Designing an antibody against a Chloroflexota transglycosylase SLT domain

The surface this antibody covers consists mainly of the end of a helix and the long loop that follows it, where nonpolar side chains lie among polar and charged ones. It belongs to a transglycosylase SLT domain-containing protein from Chloroflexota, and the sequence shown may be just one domain of that protein.

Target sequence: MIDQVFGAYAPAAKRIATCESSMNPKARNTISIGGSHAEGLFQILYPSTWKGTSQASQSPYNASANIKAAHDIFVRDGHSWREWACQP

The binder is an antibody Fv, made of the variable domains of a heavy chain (HC) and a light chain (LC).

Starting design: VH: QVQLVQSGAEVKKPGSSVKVSCKASGGSLNDYTIHWVRQAPGQGLEWMGIIALVIDIAWYNQRFKGRVTITADESTSTAYMELSSLRSEDTAVYYCARFENSGDIYDYFDVWGQGTLVTVSS VL: DIVMTQTPLSLSVTPGQPASISCRSSQSLLKRDGRNKLHWYLQKPGQSPQLLIYEASNRFSGVPDRFSGSGSGTDFTLKISRVEAEDVGVYYCMQNKGAPRTFGQGTKLEIK

Binder residues always carry HC or LC, and residues without either belong to the target. Numbering runs sequentially along each chain and follows no antibody numbering scheme. Every structure here, and every verdict on whether a change strengthens, weakens or maintains binding, comes from computation and not from measurement. Each variant is built on the running best and compared with it, beginning with the starting design.

The first variant is LC A99Y, in CDR-L3, where the alanine rests against target T18 and makes a backbone hydrogen bond to R15. Predicted binding is far weaker. The complex cannot be modelled reliably, so the tyrosine's contacts are unknown, but a backbone held this close to the helix probably leaves no room for a ring.

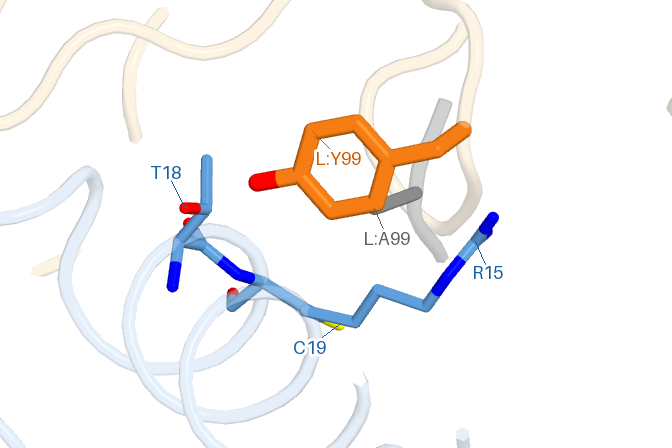
LC A99Y near target R15, T18 and C19, with the old side chain in gray, the new one in orange and target residues in blue. Each close-up shows one of several predicted models, with close polar atoms joined by dashes; a bond that most other predictions lack is treated as absent in the text.

LC D33L changes a CDR-L1 aspartate that hydrogen bonds to target N29 and lies against I31. Predicted binding weakens sharply, and no dependable pose emerges. Leucine could suit the nonpolar I31, but its side chain cannot hydrogen bond to N29, which is the likely cost.

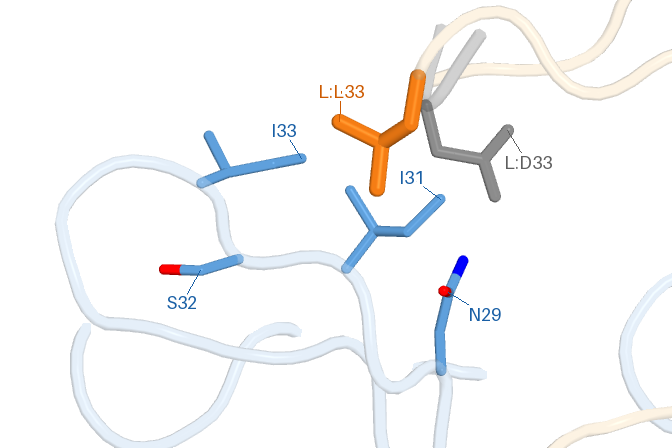
LC D33L beside target N29, I31, S32 and I33.

In CDR-H2, HC A52Y replaces an alanine that touches target M23. The result is much weaker predicted binding, with the antibody's placement uncertain. HC T33, HC I50 and HC I57 also gather around that methionine, so tyrosine may overfill a space that is already snug.

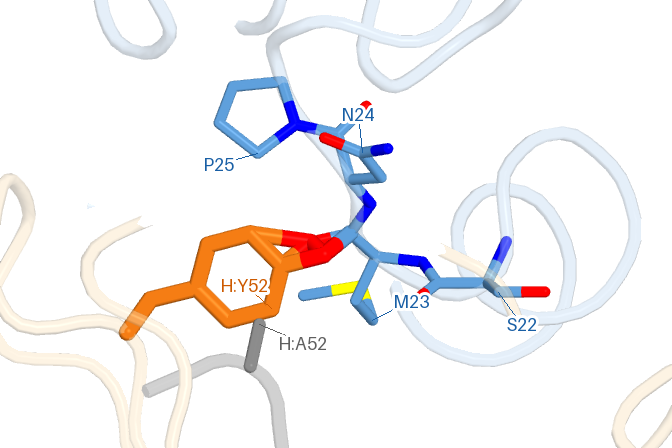
HC A52Y with target S22, M23, N24 and P25.

LC K97R alters a CDR-L3 lysine that only grazes target C19, A85 and C86. Predicted binding is essentially unchanged, and the lysine stays. Arginine brushes the same residues and keeps the positive charge, so the target probably sees little difference.

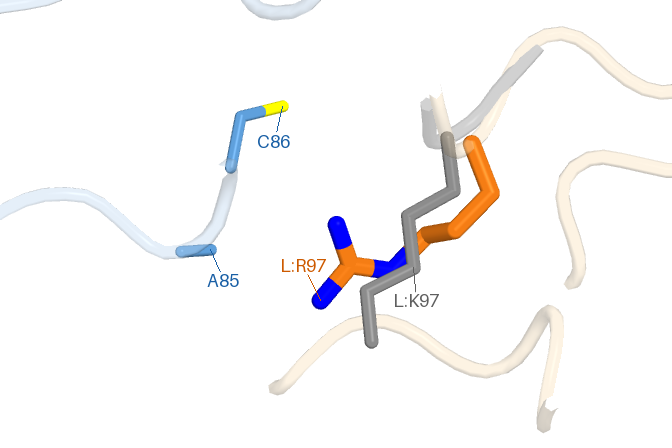
LC K97R near target A85 and C86.

HC I55W puts tryptophan in place of a CDR-H2 isoleucine that leans on target L41. This variant is predicted to bind far more weakly and has no trustworthy pose. Both side chains are hydrophobic, which points to the size or shape of the broad indole ring as the trouble.

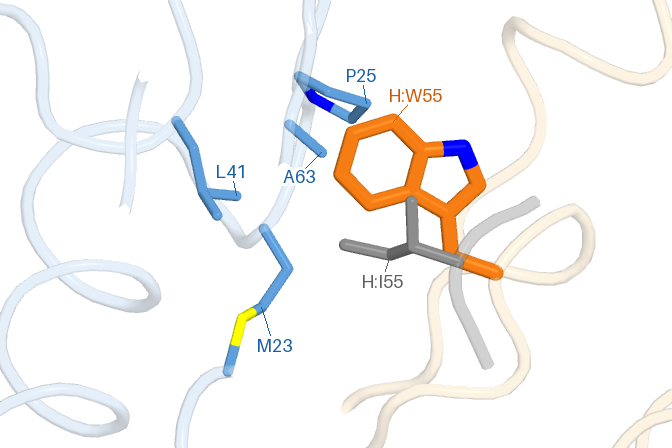
HC I55W laid onto the earlier design's pose, with target M23, P25, L41 and A63.

HC D107M changes a CDR-H3 aspartate that sits against target S22. Predicted binding is stronger, and the variant becomes the running best. Methionine lies along E20 and S21. Elsewhere, HC W59 reaches T18, HC I105 trades its contact with A27 for a backbone-to-backbone hydrogen bond with R28, and LC R35 loses its hydrogen bond to T30. The gain plausibly comes from removing a negative charge near E20 and supplying a flexible side chain that is easier to bury.

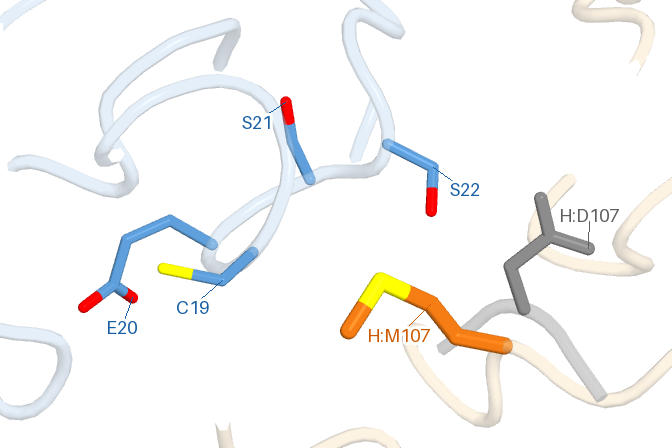
HC D107M with target C19, E20, S21 and S22.

With HC M107 carried forward, HC T33V changes a CDR-H1 threonine in contact with target M23. Predicted binding falls steeply, leaving no reliable structure to inspect. Valine has nearly the shape of threonine but carries a methyl in place of the hydroxyl, so that polar group seems to matter here.

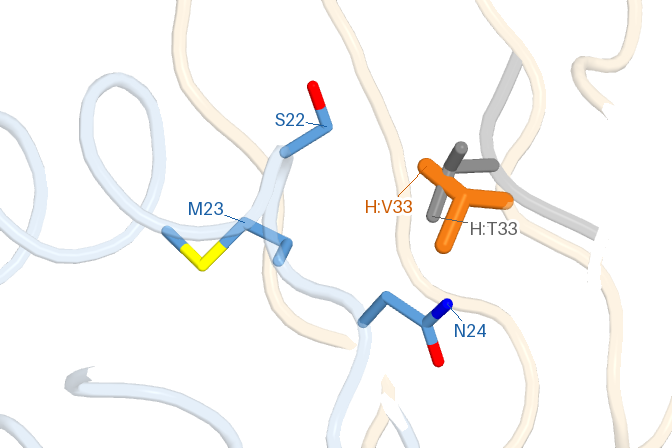
HC T33V beside target S22, M23 and N24.

LC R35Y replaces a CDR-L1 arginine that hydrogen bonds to target N29 and rests on I31. Binding is predicted to be much weaker, and the pose is unresolved. Arginine offers a flexible stem for packing and a tip rich in hydrogen bond donors, and a rigid tyrosine probably cannot do both jobs.

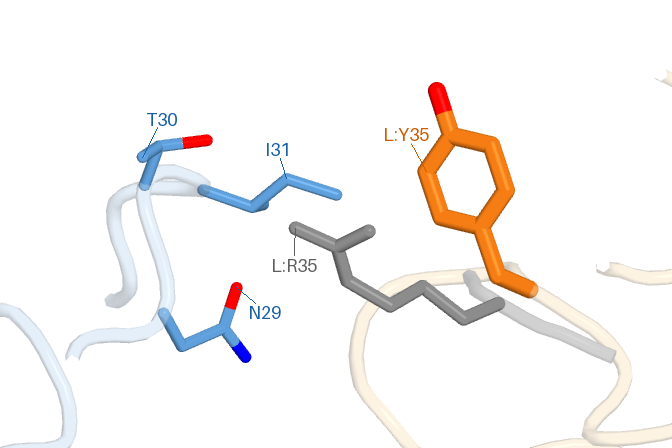
LC R35Y laid onto the earlier design's pose, with target N29, T30 and I31.

HC D104S shortens a CDR-H3 aspartate that presses against target T30 and hydrogen bonds to both its backbone and its side chain. A large loss in predicted binding follows. No pose is firm enough to show the serine's contacts, but it likely lacks the reach to grip T30 as the forked carboxylate does.

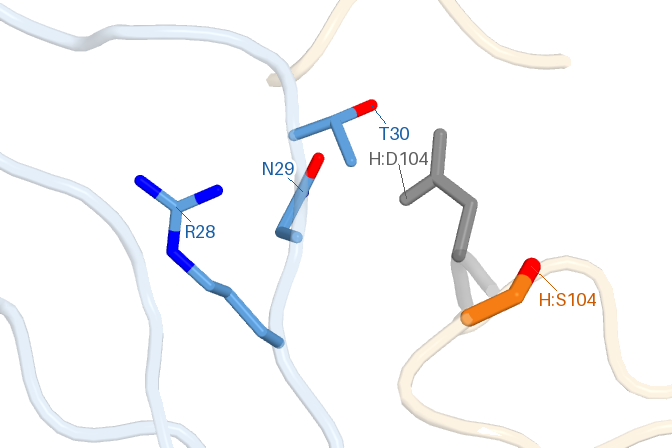
HC D104S with target R28, N29 and T30.

LC A99Y now appears on the design carrying HC M107, where the alanine retains its backbone hydrogen bond to target R15. Predicted binding is again far weaker, without a credible pose. The change in CDR-H3 apparently does nothing to make room for tyrosine.

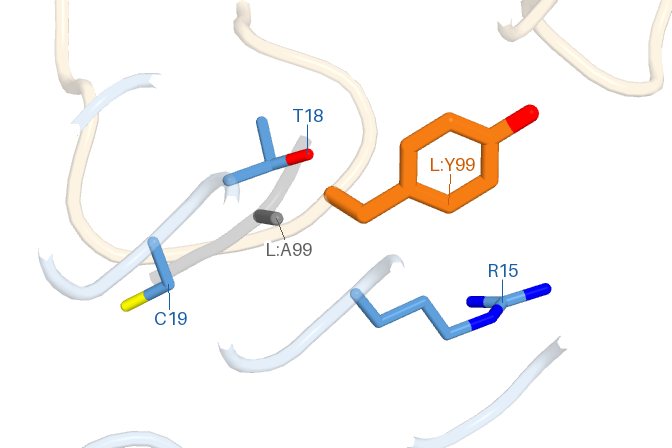
LC A99Y shown with target R15, T18 and C19.

LC A99Q puts glutamine at the same position, whose backbone bonds to target R15. This too greatly weakens predicted binding and leaves the placement in doubt. Since a flexible polar chain fares as poorly as an aromatic ring, size is the simplest explanation.

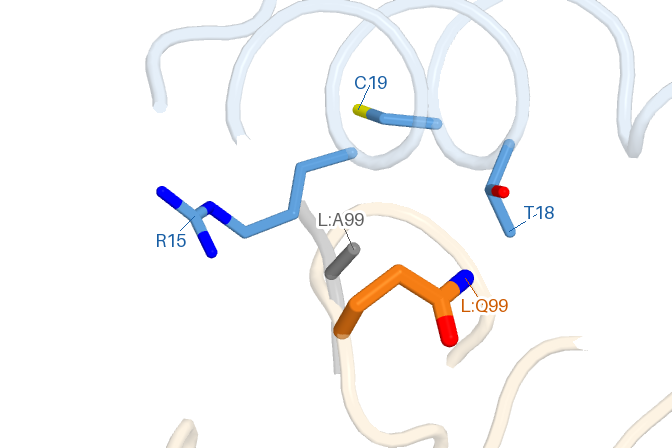
LC A99Q near target R15, T18 and C19.

LC R35W exchanges the arginine that engages target N29 and I31 for tryptophan. The variant has far weaker predicted binding, and its contacts cannot be assigned. Together with the tyrosine result, this suggests that aromatic surface near I31 is no substitute for arginine's reach, charge and hydrogen bonding.

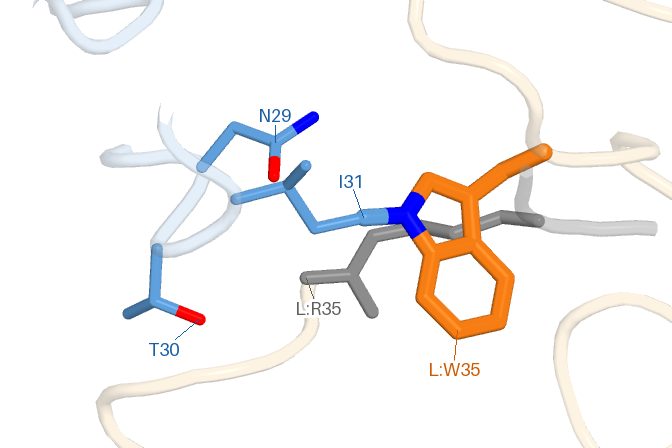
LC R35W beside target N29, T30 and I31.

LC R101H changes a CDR-L3 arginine that hydrogen bonds to target S22 and to the backbone of T18. Predicted binding is far stronger, making this the running best. Histidine itself only skims T18 and C19, but HC T33 and HC H35 now hydrogen bond to S22, and HC I55 reaches M23, while HC W59 leaves T18. The shorter side chain may let the heavy chain settle around S22. A residue can thus make plausible hydrogen bonds and still stand in the way of a better arrangement.

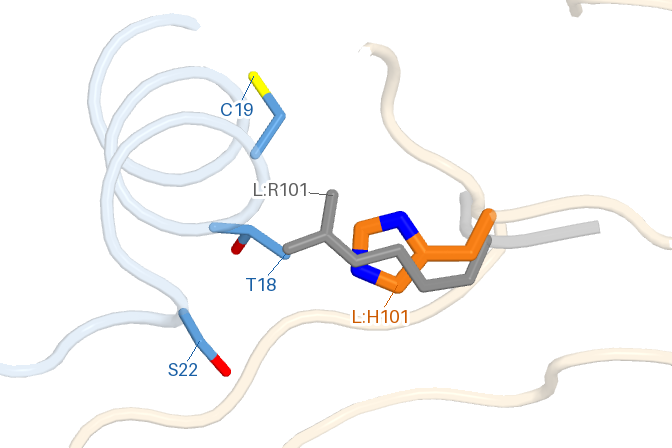
LC R101H with target T18, C19 and S22.

On the design carrying HC D107M + LC R101H, the next change is HC I105Q. This CDR-H3 isoleucine contacts target S21, N29 and Q43, and its backbone hydrogen bonds to that of R28. Predicted binding is weaker. Glutamine finds no lasting contact, HC I55 loses M23, and HC N101 loses a hydrogen bond to N24, although LC R35 regains its bond to T30. Even among polar neighbors, isoleucine's shape seems more useful than an amide.

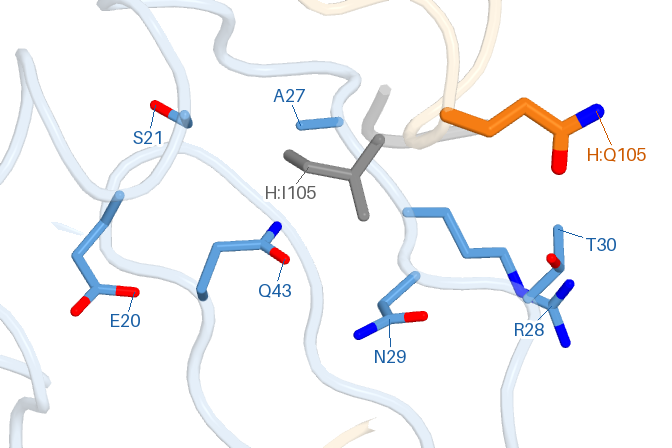
HC I105Q among target S21, R28, N29 and Q43.

HC F99I replaces a CDR-H3 phenylalanine that lies against target S22. The change strengthens predicted binding and joins the running best. Isoleucine still touches S22, and HC W59 gains a hydrogen bond to the backbone of P11. A smaller side chain may allow closer seating, though the local contacts do not explain the gain.

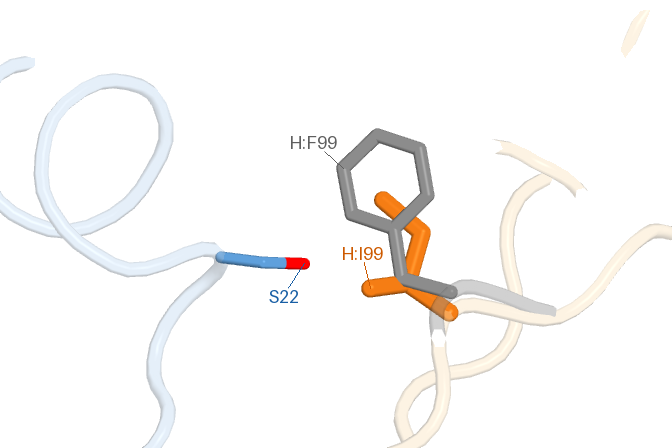
HC F99I beside target S22.

HC M107H changes the methionine that by now runs along target C19, E20, S21 and S22. Predicted binding weakens, so methionine stays. Histidine hydrogen bonds to the backbone of S21 but packs only against S21 and S22. HC V54 also loses P25, HC N101 loses N24, and HC I105 loses S21. As with aspartate, a polar residue seems to cover this stretch less well than a pliable nonpolar one.

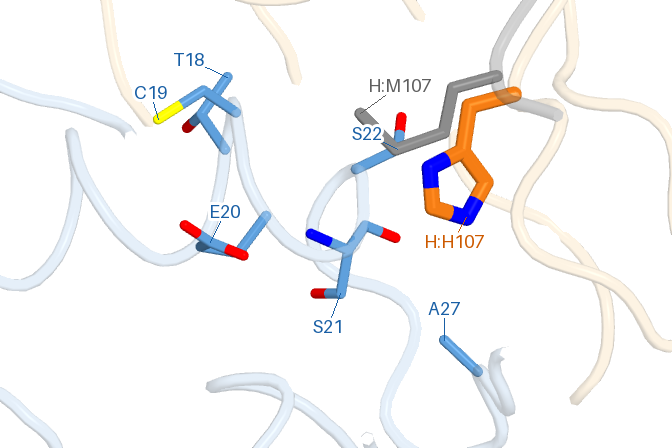
HC M107H with target C19, E20, S21 and S22.

The best design overall carries HC F99I + HC D107M + LC R101H. Its predicted binding is far stronger than that of the starting design, and its interface is modelled with confidence.

Final design: VH: QVQLVQSGAEVKKPGSSVKVSCKASGGSLNDYTIHWVRQAPGQGLEWMGIIALVIDIAWYNQRFKGRVTITADESTSTAYMELSSLRSEDTAVYYCARIENSGDIYMYFDVWGQGTLVTVSS VL: DIVMTQTPLSLSVTPGQPASISCRSSQSLLKRDGRNKLHWYLQKPGQSPQLLIYEASNRFSGVPDRFSGSGSGTDFTLKISRVEAEDVGVYYCMQNKGAPHTFGQGTKLEIK

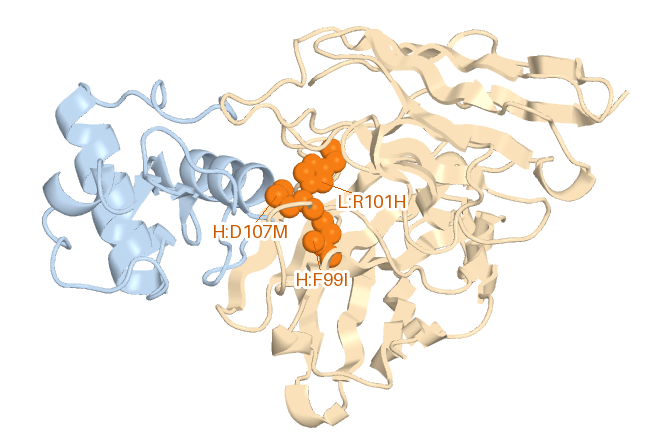
The whole final complex, with the target in pale blue, the binder in pale orange and the side chains that differ from the start as orange spheres.

The predictions favor a binder that fits closely around target S22 and M23. S22 takes hydrogen bonds from HC T33 and HC H35, while M23 is enclosed by the aliphatic HC I50, HC A52, HC I55 and HC I57. Nearby, they favor nonpolar, nonaromatic side chains in CDR-H3, namely HC I99, HC I105 and HC M107, and histidine over arginine at LC 101. The target loop at N29 and T30 calls for well-placed polar partners, supplied by HC D104, LC D33 and LC R35. Along the helix, HC W47 and HC W59 provide packing and LC K31 forms a salt bridge with E20, though no variant tests these.

The changes to avoid, on these predictions, are added bulk at LC A99, HC A52 or HC I55, aromatic rings at LC R35, polar replacements for HC I105 or HC M107, and removal of the hydroxyl of HC T33 or the carboxylates that hold the target loop.